# Shaping a minibinder interface for a histidine phosphatase family protein

The target was a histidine phosphatase family protein: MRLMLIRHGQTPANVAGSLDTFLPGPGLTELGTRQAEALIGELAGENVQAVFASEATRAQLTAAPIAAARALGVEVLPGVFEVQAGALERRTDKTSVLAYLDVLRQWRDGDLDAATPGGEDGHQMMTRVDAAVREICARGLECAVLVSHGALIRTWAGWRCPQVDQLGATPLENTGIVILDGDQSTGWRLVSWSDHPAGGLEDDQPETPEADPTGAG

The starting minibinder was: LKVTDEELRLLVVALALMGGLENEAFLKKFEDVDRDKARKLVHKYFTEEEIKEAAKYYKKKND

Co-folded model of the target and the binder:
């Protein structure tokens, strides 16, 4: 199958540079809404048969335009919410952001026991995401969208697709798209990694706060 | 903070050392790190005030 992993559109927490990982989370900014709408055009060449989203409000709002354009519903899929920050939740300081990113790096280095205080470890994260992807694969679809989160997509795809692991810590911007072909039994092949926002809808305020820690890892 | 995994390693090592970490197992794990390069990278991304907080955190975490 083709699995299209999409990071949700911009939120106020992304603008603030906040570690925002709890459910349900905020909705989209005006720019985030425009990014979600621009996904319609970005996916126009793809025969999307189902649209899944995480339990997060921002993921479901990002999925809605794509689903509506195809006369599909958004199916909420448990277990594909963002990598949990634990005690670092809602922090914006560089120490907390670095600590969160360093856990993700330690996982990529094979230390799956690493976690933020009160957060999940790599075993827990992989278990929940693998279960969700297995459910998608069991539907017998040729092409599906999953709207999820930056740290989750990078980390899970890095472990399950060797070509993604070879990219290193490439960021995934809001509405960035990772396309994988395969399934959970035969493995995944990287088709493309589009790290920029849909429709080129960039945030024009790049130099002020350390924005978007969940997209950086 | 948009950094590579290599840059993350450098930042973590430099901040731990700036905090006064002396743990031999940690130092051996990172003996390949160019400490001057790592220290310069910290000053690229962190102010002096931020360094104090981060260095304390990474010393405590790895001690």
């Amino acid at each position: 199958m083709r699995l299209m992993l999409i990071r949700h559109g911009q939120t106020p927490a992304n603008v603030a540079g906040s570690l925002d990982t709890f459910l349900p989370g905020p909705g989209l900014t005006e720019l985030g809404t425009r990014q979600a709408e621009a996904l319609i055009g970005e996916l126009a060449g793809e025969n999307v048969q189902a649209v899944f989203a995480s339990e997060a409000t921002r993921a479901q709002l990002t999925a809605a335009p794509i689903a509506a354009a195809r006369a599909l519903g958004v199916e909420v899929l448990p277990g594909v919410f963002e990598v949990q920050a634990g005690a670092l939740e809602r922090r914006t300081d560089k120490t907390s952001v670095l600590a969160y990113l360093d856990v993700l790096r330690q996982w990529r280095d094979g230390d799956l026991d690493a976690a933020t205080p009160g957060g999940e470890d790599g075993h827990q994260m992989m278990t929940r995401v693998d279960a969700a992807v297995r459910e998608i694969c069991a539907r017998g679809l040729e092409c599906a969208v999953l709207v999820s989160h930056g740290a989750l997509i990078r980390t899970w795809a890095g472990w399950r697709c060797p070509q993604v692991d070879q990219l290193g810590a490439t960021p995934l911007e809001n509405t960035g798209i990772v396309i994988l072909d395969g399934d959970q039994s035969t493995g995944w092949r990287l088709v493309s990694w589009s790290d920029h926002p849909a429709g080129g809808l960039e945030d024009d305020q790049p130099e002020t706060p350390e924005a978007d820690p969940t997209g950086a890892g | 903070l948009k950094v590579t995994d290599e840059e993350l390693r450098l930042l973590v090592v430099a901040l731990a050392l700036m905090g006064g970490l002396e743990n031999e197992a940690f130092l051996k794990k990172f003996e390949d790190v160019d400490r001057d390069k790592a220290r310069k990278l910290v000053h690229k991304y962190f102010t002096e005030e931020e360094i104090k907080e981060a260095a304390k955190y990474y010393k405590k975490k790895n001690d």

Nothing here was measured: the structures were computed, and every statement about binding was inferred from them.

## The first and fourth binder helices

The first candidate combined L8W with Y57L and scored far below the starting sequence. L8, in binder helix 1, had packed against target L101 and R105, while Y57, in helix 4, had rested on target T95 and A99. Tryptophan may have been too bulky, but no reliable pose emerged, and neither mutation was tested alone.

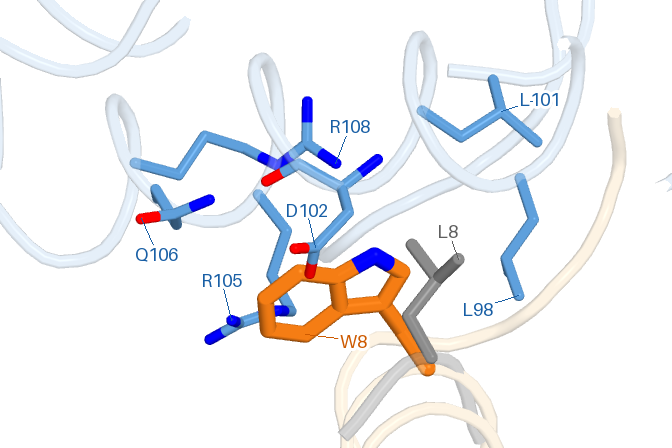
L8W overlaid on the parent pose near target L101 and R105, with the old side chain gray, the new one orange and target residues blue. Throughout, dashed lines are the polar contacts of just the one model drawn; the text follows the consensus of the predictions, so the two can differ.

D5E with L8D was predicted to impair binding severely. In the parent sequence, D5 lay against target R105 and formed a salt bridge with target R108. Glutamate kept that charge on a longer arm, whereas aspartate at position 8 would have put a charge beside the target's nonpolar L101. Burying it was a plausible cost, although the complex was too uncertain to confirm this.

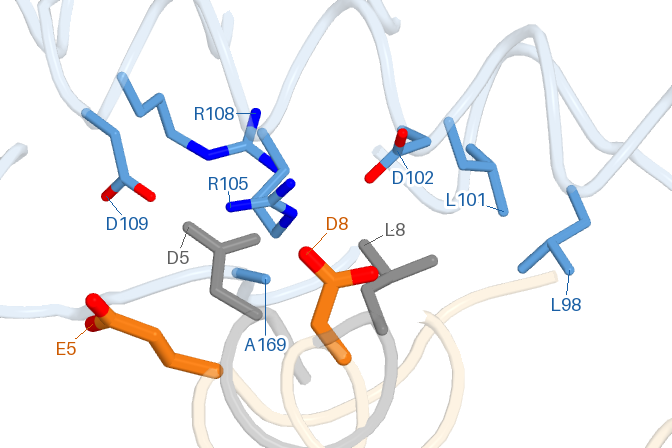
D5E and L8D overlaid on the parent pose near target L101, R105 and R108.

Pairing T4M with A54I sharply diminished predicted binding. Binder T4 had only grazed target A169, but binder A54 had packed against target T95, with a backbone hydrogen bond between them. A branched isoleucine may not have fitted so close an approach, though there was no dependable pose to check.

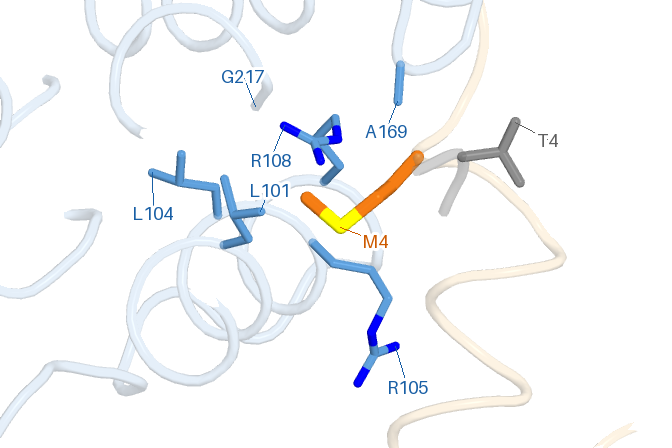
T4M overlaid on the parent pose near target R108 and A169.

The candidate carrying R9V and E50Y scored far below the parent sequence. Binder R9 had leaned on target R105, and binder E50 had both packed and formed a salt bridge with target K94. The new contacts could not be established, but a neutral tyrosine could not have kept that charge pair.

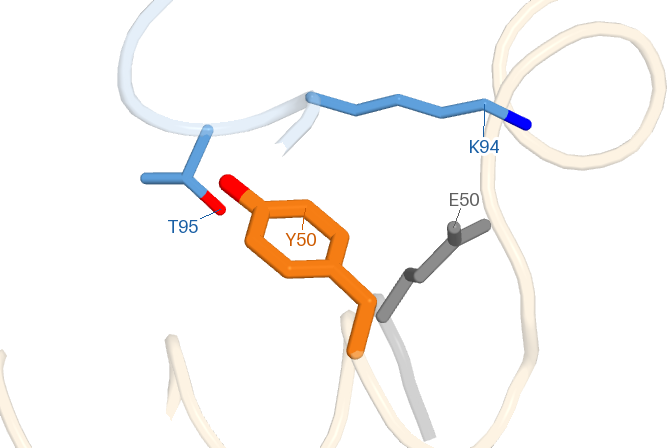
E50Y overlaid on the parent pose beside target K94 and T95.

L11A together with E53L was predicted to diminish binding greatly. Binder L11 had covered target L98, while binder E53 had paired with target R91, close to the like-charged target D93. Alanine offered less nonpolar surface and leucine no charge, so either loss could have mattered; the model could not place this candidate reliably.

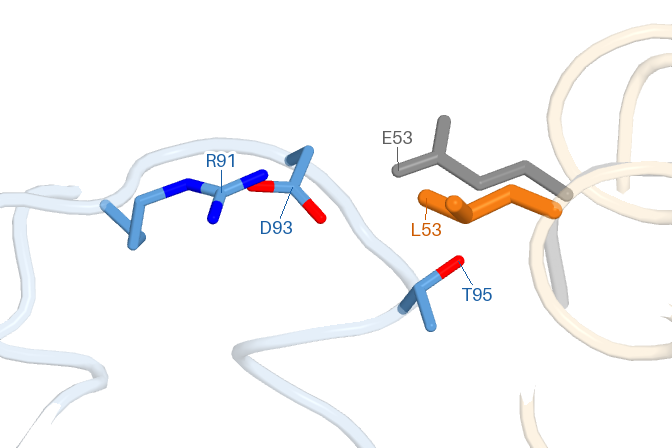
E53L overlaid on the parent pose near target R91, D93 and T95.

With E50R and Y58F, predicted binding was badly impaired, and the starting design remained the parent sequence. Arginine would have set a positive charge against target K94, in place of a salt bridge. Phenylalanine removed the hydroxyl through which binder Y58 had hydrogen-bonded to the backbone of target A99. No trustworthy pose showed which mattered.

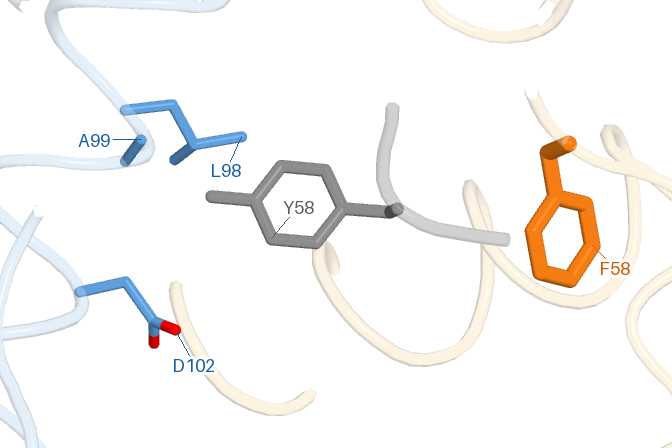
Y58F overlaid on the parent pose near target L98, A99 and D102.

Y58F alone scored far above the parent sequence and was carried forward. The ring still packed against target L98 and traded its hydrogen bond to target A99 for packing, while binder K61 gained a hydrogen bond to the backbone of target A115. This leucine and alanine patch apparently suited a wholly nonpolar ring. The comparison also singled out E50R as the damaging mutation in the previous candidate.

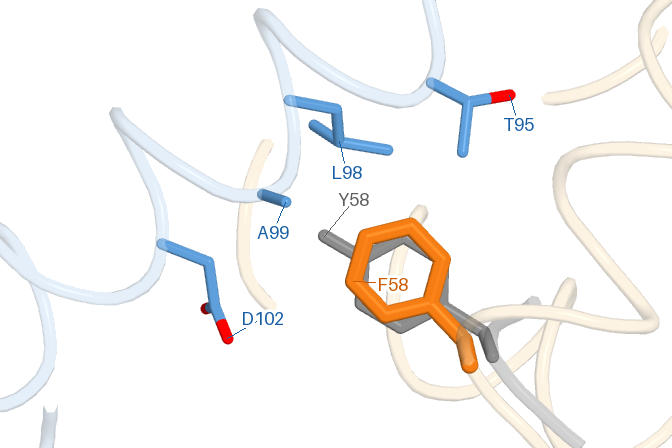
Y58F beside target L98 and A99.

Adding L11M and N62Y was predicted to boost binding, and both entered the parent sequence. Binder N62 had made no lasting contact, but tyrosine reached far enough to hydrogen-bond with target D102 and R105. M11 touched target L98 more lightly than leucine had. Elsewhere, binder D5 gained packing with target A169 and binder F58 with target D102, binder K61 exchanged its bond to target A115 for a salt bridge with D102, and binder R9 left target R105. The tyrosine's bonds offered a likely explanation, though its effect was not isolated.

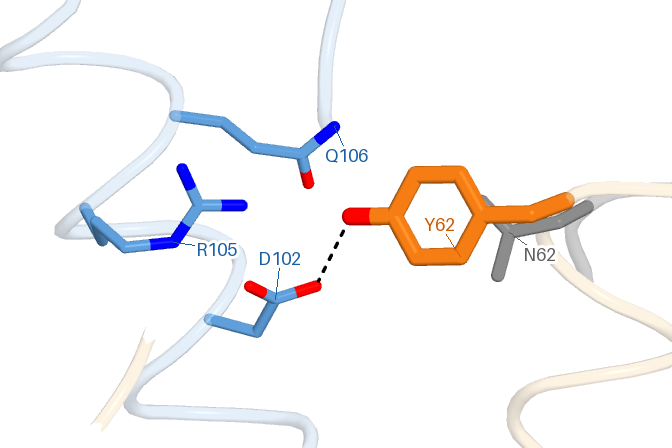
N62Y among target D102, R105 and Q106.

## The target helix from K94 to R105

F46P with E50W scored far below the updated parent sequence. F46, in a binder loop, had packed against target K94 and L98, next to the salt bridge from binder E50 to K94. The pair removed both an aromatic ring and an acid from around this lysine, which may explain why no credible pose was found.

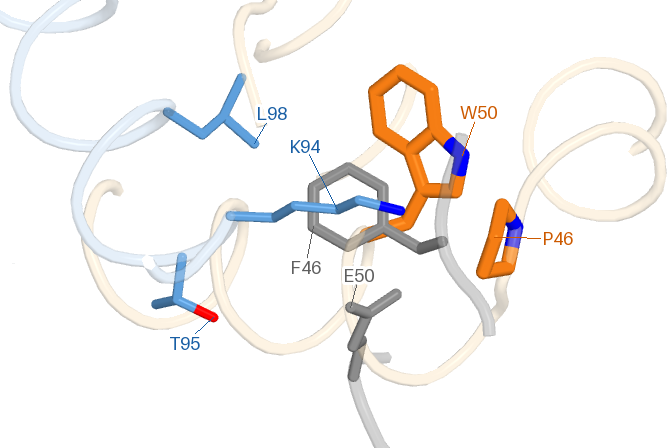
F46P and E50W overlaid on the parent pose near target K94, T95 and L98.

L8T and F30N together improved predicted binding and were kept. T8 retained leucine's contacts with target L98, L101 and R105 and added target D102, whereas binder position 30 made no persistent contact before or after. Binder L1 gained packing with target K94, and binder R9 returned to target R105 despite their like charges. Binder E53 and F58 lost packing with target T95 and D102, respectively, and binder A54 lost its hydrogen bond. A small, neutral, partly polar threonine may have suited this mixed surface better than leucine, tryptophan or aspartate, although F30N could have contributed.

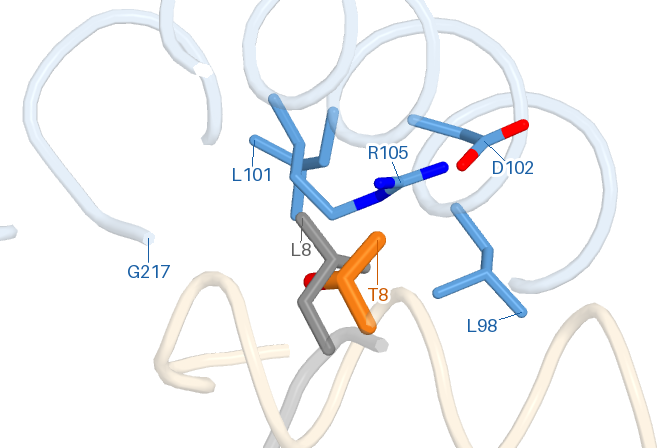
L8T among target L98, L101, D102 and R105.

A candidate with K29P and E50D scored below the parent sequence. Unlike glutamate, binder D50 neither packed nor paired with target K94, and merely brushed target T95, suggesting that reach mattered as well as charge. Position 29 had no stable target contact, but proline may have strained binder helix 2. A new salt bridge from binder K28 to target D109 did not make up the difference.

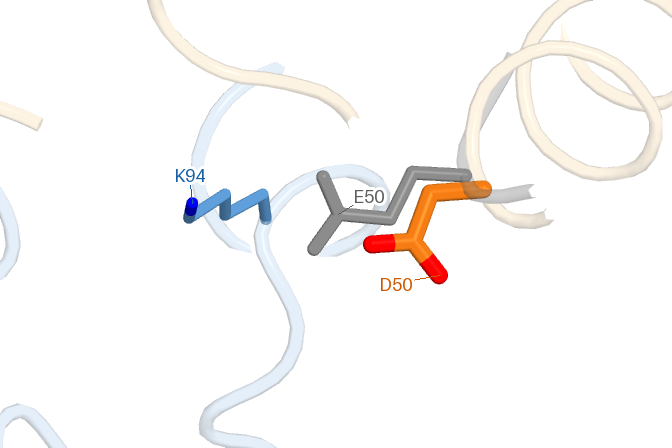
E50D beside target K94.

## The binder's N-terminus and the interface rim

K2Y with K29N left predicted binding essentially unchanged, so neither was kept. Binder K2 had skimmed target loop residues E173, E210, A211 and A216, and tyrosine settled against target P171 instead. Binder position 29 still lacked a partner. Binder A54 regained its hydrogen bond to target T95 while binder L1 lost target K94, so gains and losses may have cancelled.

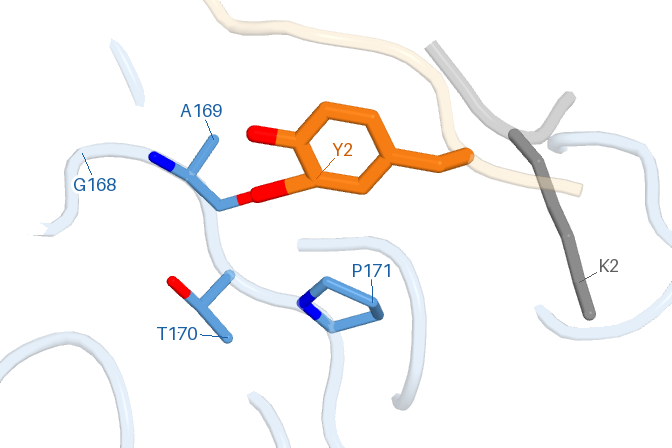
K2Y near target P171, with the parent binder overlaid on the new pose.

L15V and Y57F scored about level with the parent sequence, which was retained. Valine gave up a faint contact with target L98, phenylalanine packed against target T95 and A99 as tyrosine had, and the hydrogen bond from binder A54 to target T95 reappeared. The hydroxyl at binder position 57 seemed dispensable.

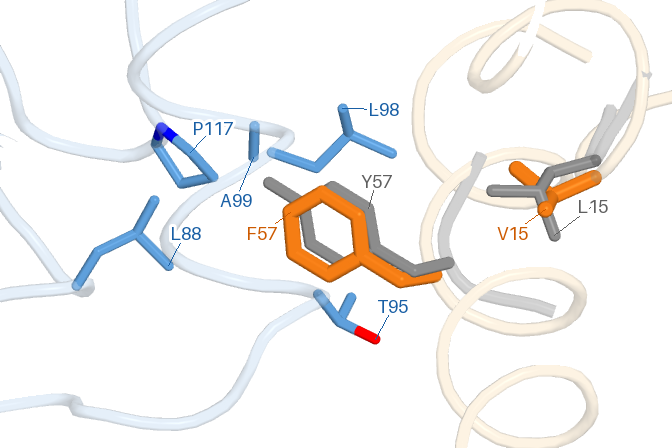
Y57F and L15V near target T95, L98 and A99.

Combining L1M and V3I was predicted to neither boost nor diminish binding appreciably. Binder L1 had packed against target K94, V97 and L98, whereas methionine lay against target P209. Isoleucine lost valine's glancing contacts with target L101 and G217. The contacts did not explain why this rearrangement cost so little, and the mutations were not retained.

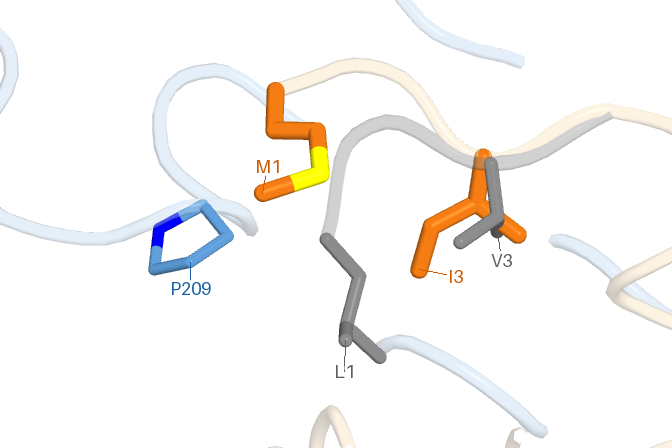
L1M and V3I with target P209, the parent binder overlaid on the new pose.

On its own, L1M also scored about the same as the parent sequence and did not replace it. This time methionine kept target K94 but lost V97 and L98. Two placements with similar outcomes suggested a tolerant, perhaps mobile, chain end.

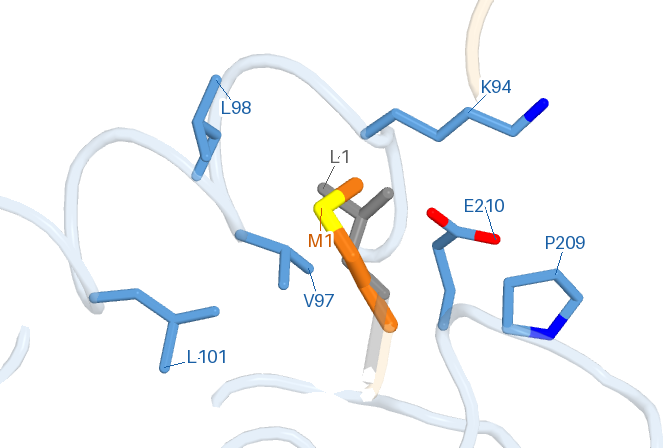
L1M near target K94, V97 and L98.

## Packing around target L98

M11I with F46N was predicted to impair binding heavily. Binder position 11 packed against target L98 as either methionine or isoleucine, but N46 scarcely reached target K94 and L98, which phenylalanine had covered. Binder L1 also lost target K94, and binder T8 lost target L98. Replacing the large ring with a small polar amide was the likelier cause, although the mutations were not separated.

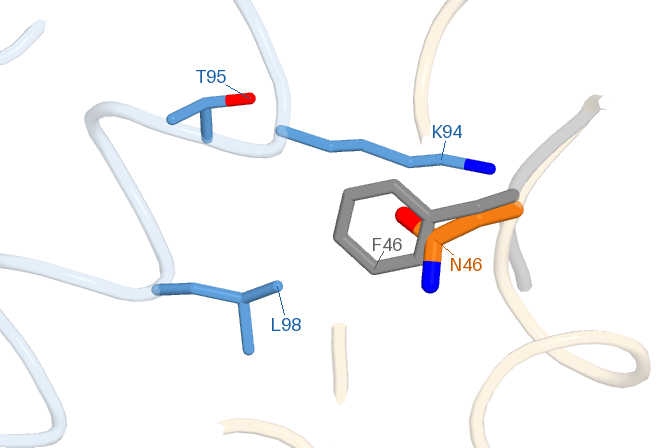
F46N beside target K94, T95 and L98.

## The interface as a whole

The best design carried L8T, L11M, F30N, Y58F and N62Y, and scored far above the start with a confidently predicted interface: LKVTDEETRLMVVALALMGGLENEAFLKKNEDVDRDKARKLVHKYFTEEEIKEAAKYFKKKYD

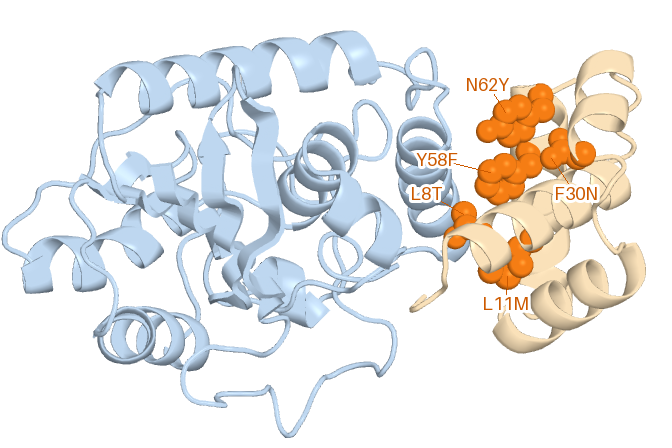
The final complex, with the target pale blue, the binder pale orange and side chains that differ from the start as orange spheres.

The predictions favored a binder that covered the target helix from K94 to R108. Around target L98 and A99, that meant nonpolar side chains: phenylalanine at binder positions 46 and 58, either phenylalanine or tyrosine at 57, and support from M11 and V12. Target K94 was best served by glutamate at binder position 50, since every candidate that replaced it scored below its parent. Farther along, the favored binder placed a compact threonine at 8, a tyrosine at 62 that hydrogen-bonded to target D102 and Q106 in the final model, and an aspartate at 5 paired with target R108.

The clearest things to avoid were a positive charge at binder position 50 and a hydroxyl on the ring at 58. More tentatively, because these mutations came in pairs, the predictions disfavored a shorter acid or an aromatic at 50, loss of the ring at 46, great bulk or negative charge at 8, and a large branched residue in place of alanine at 54.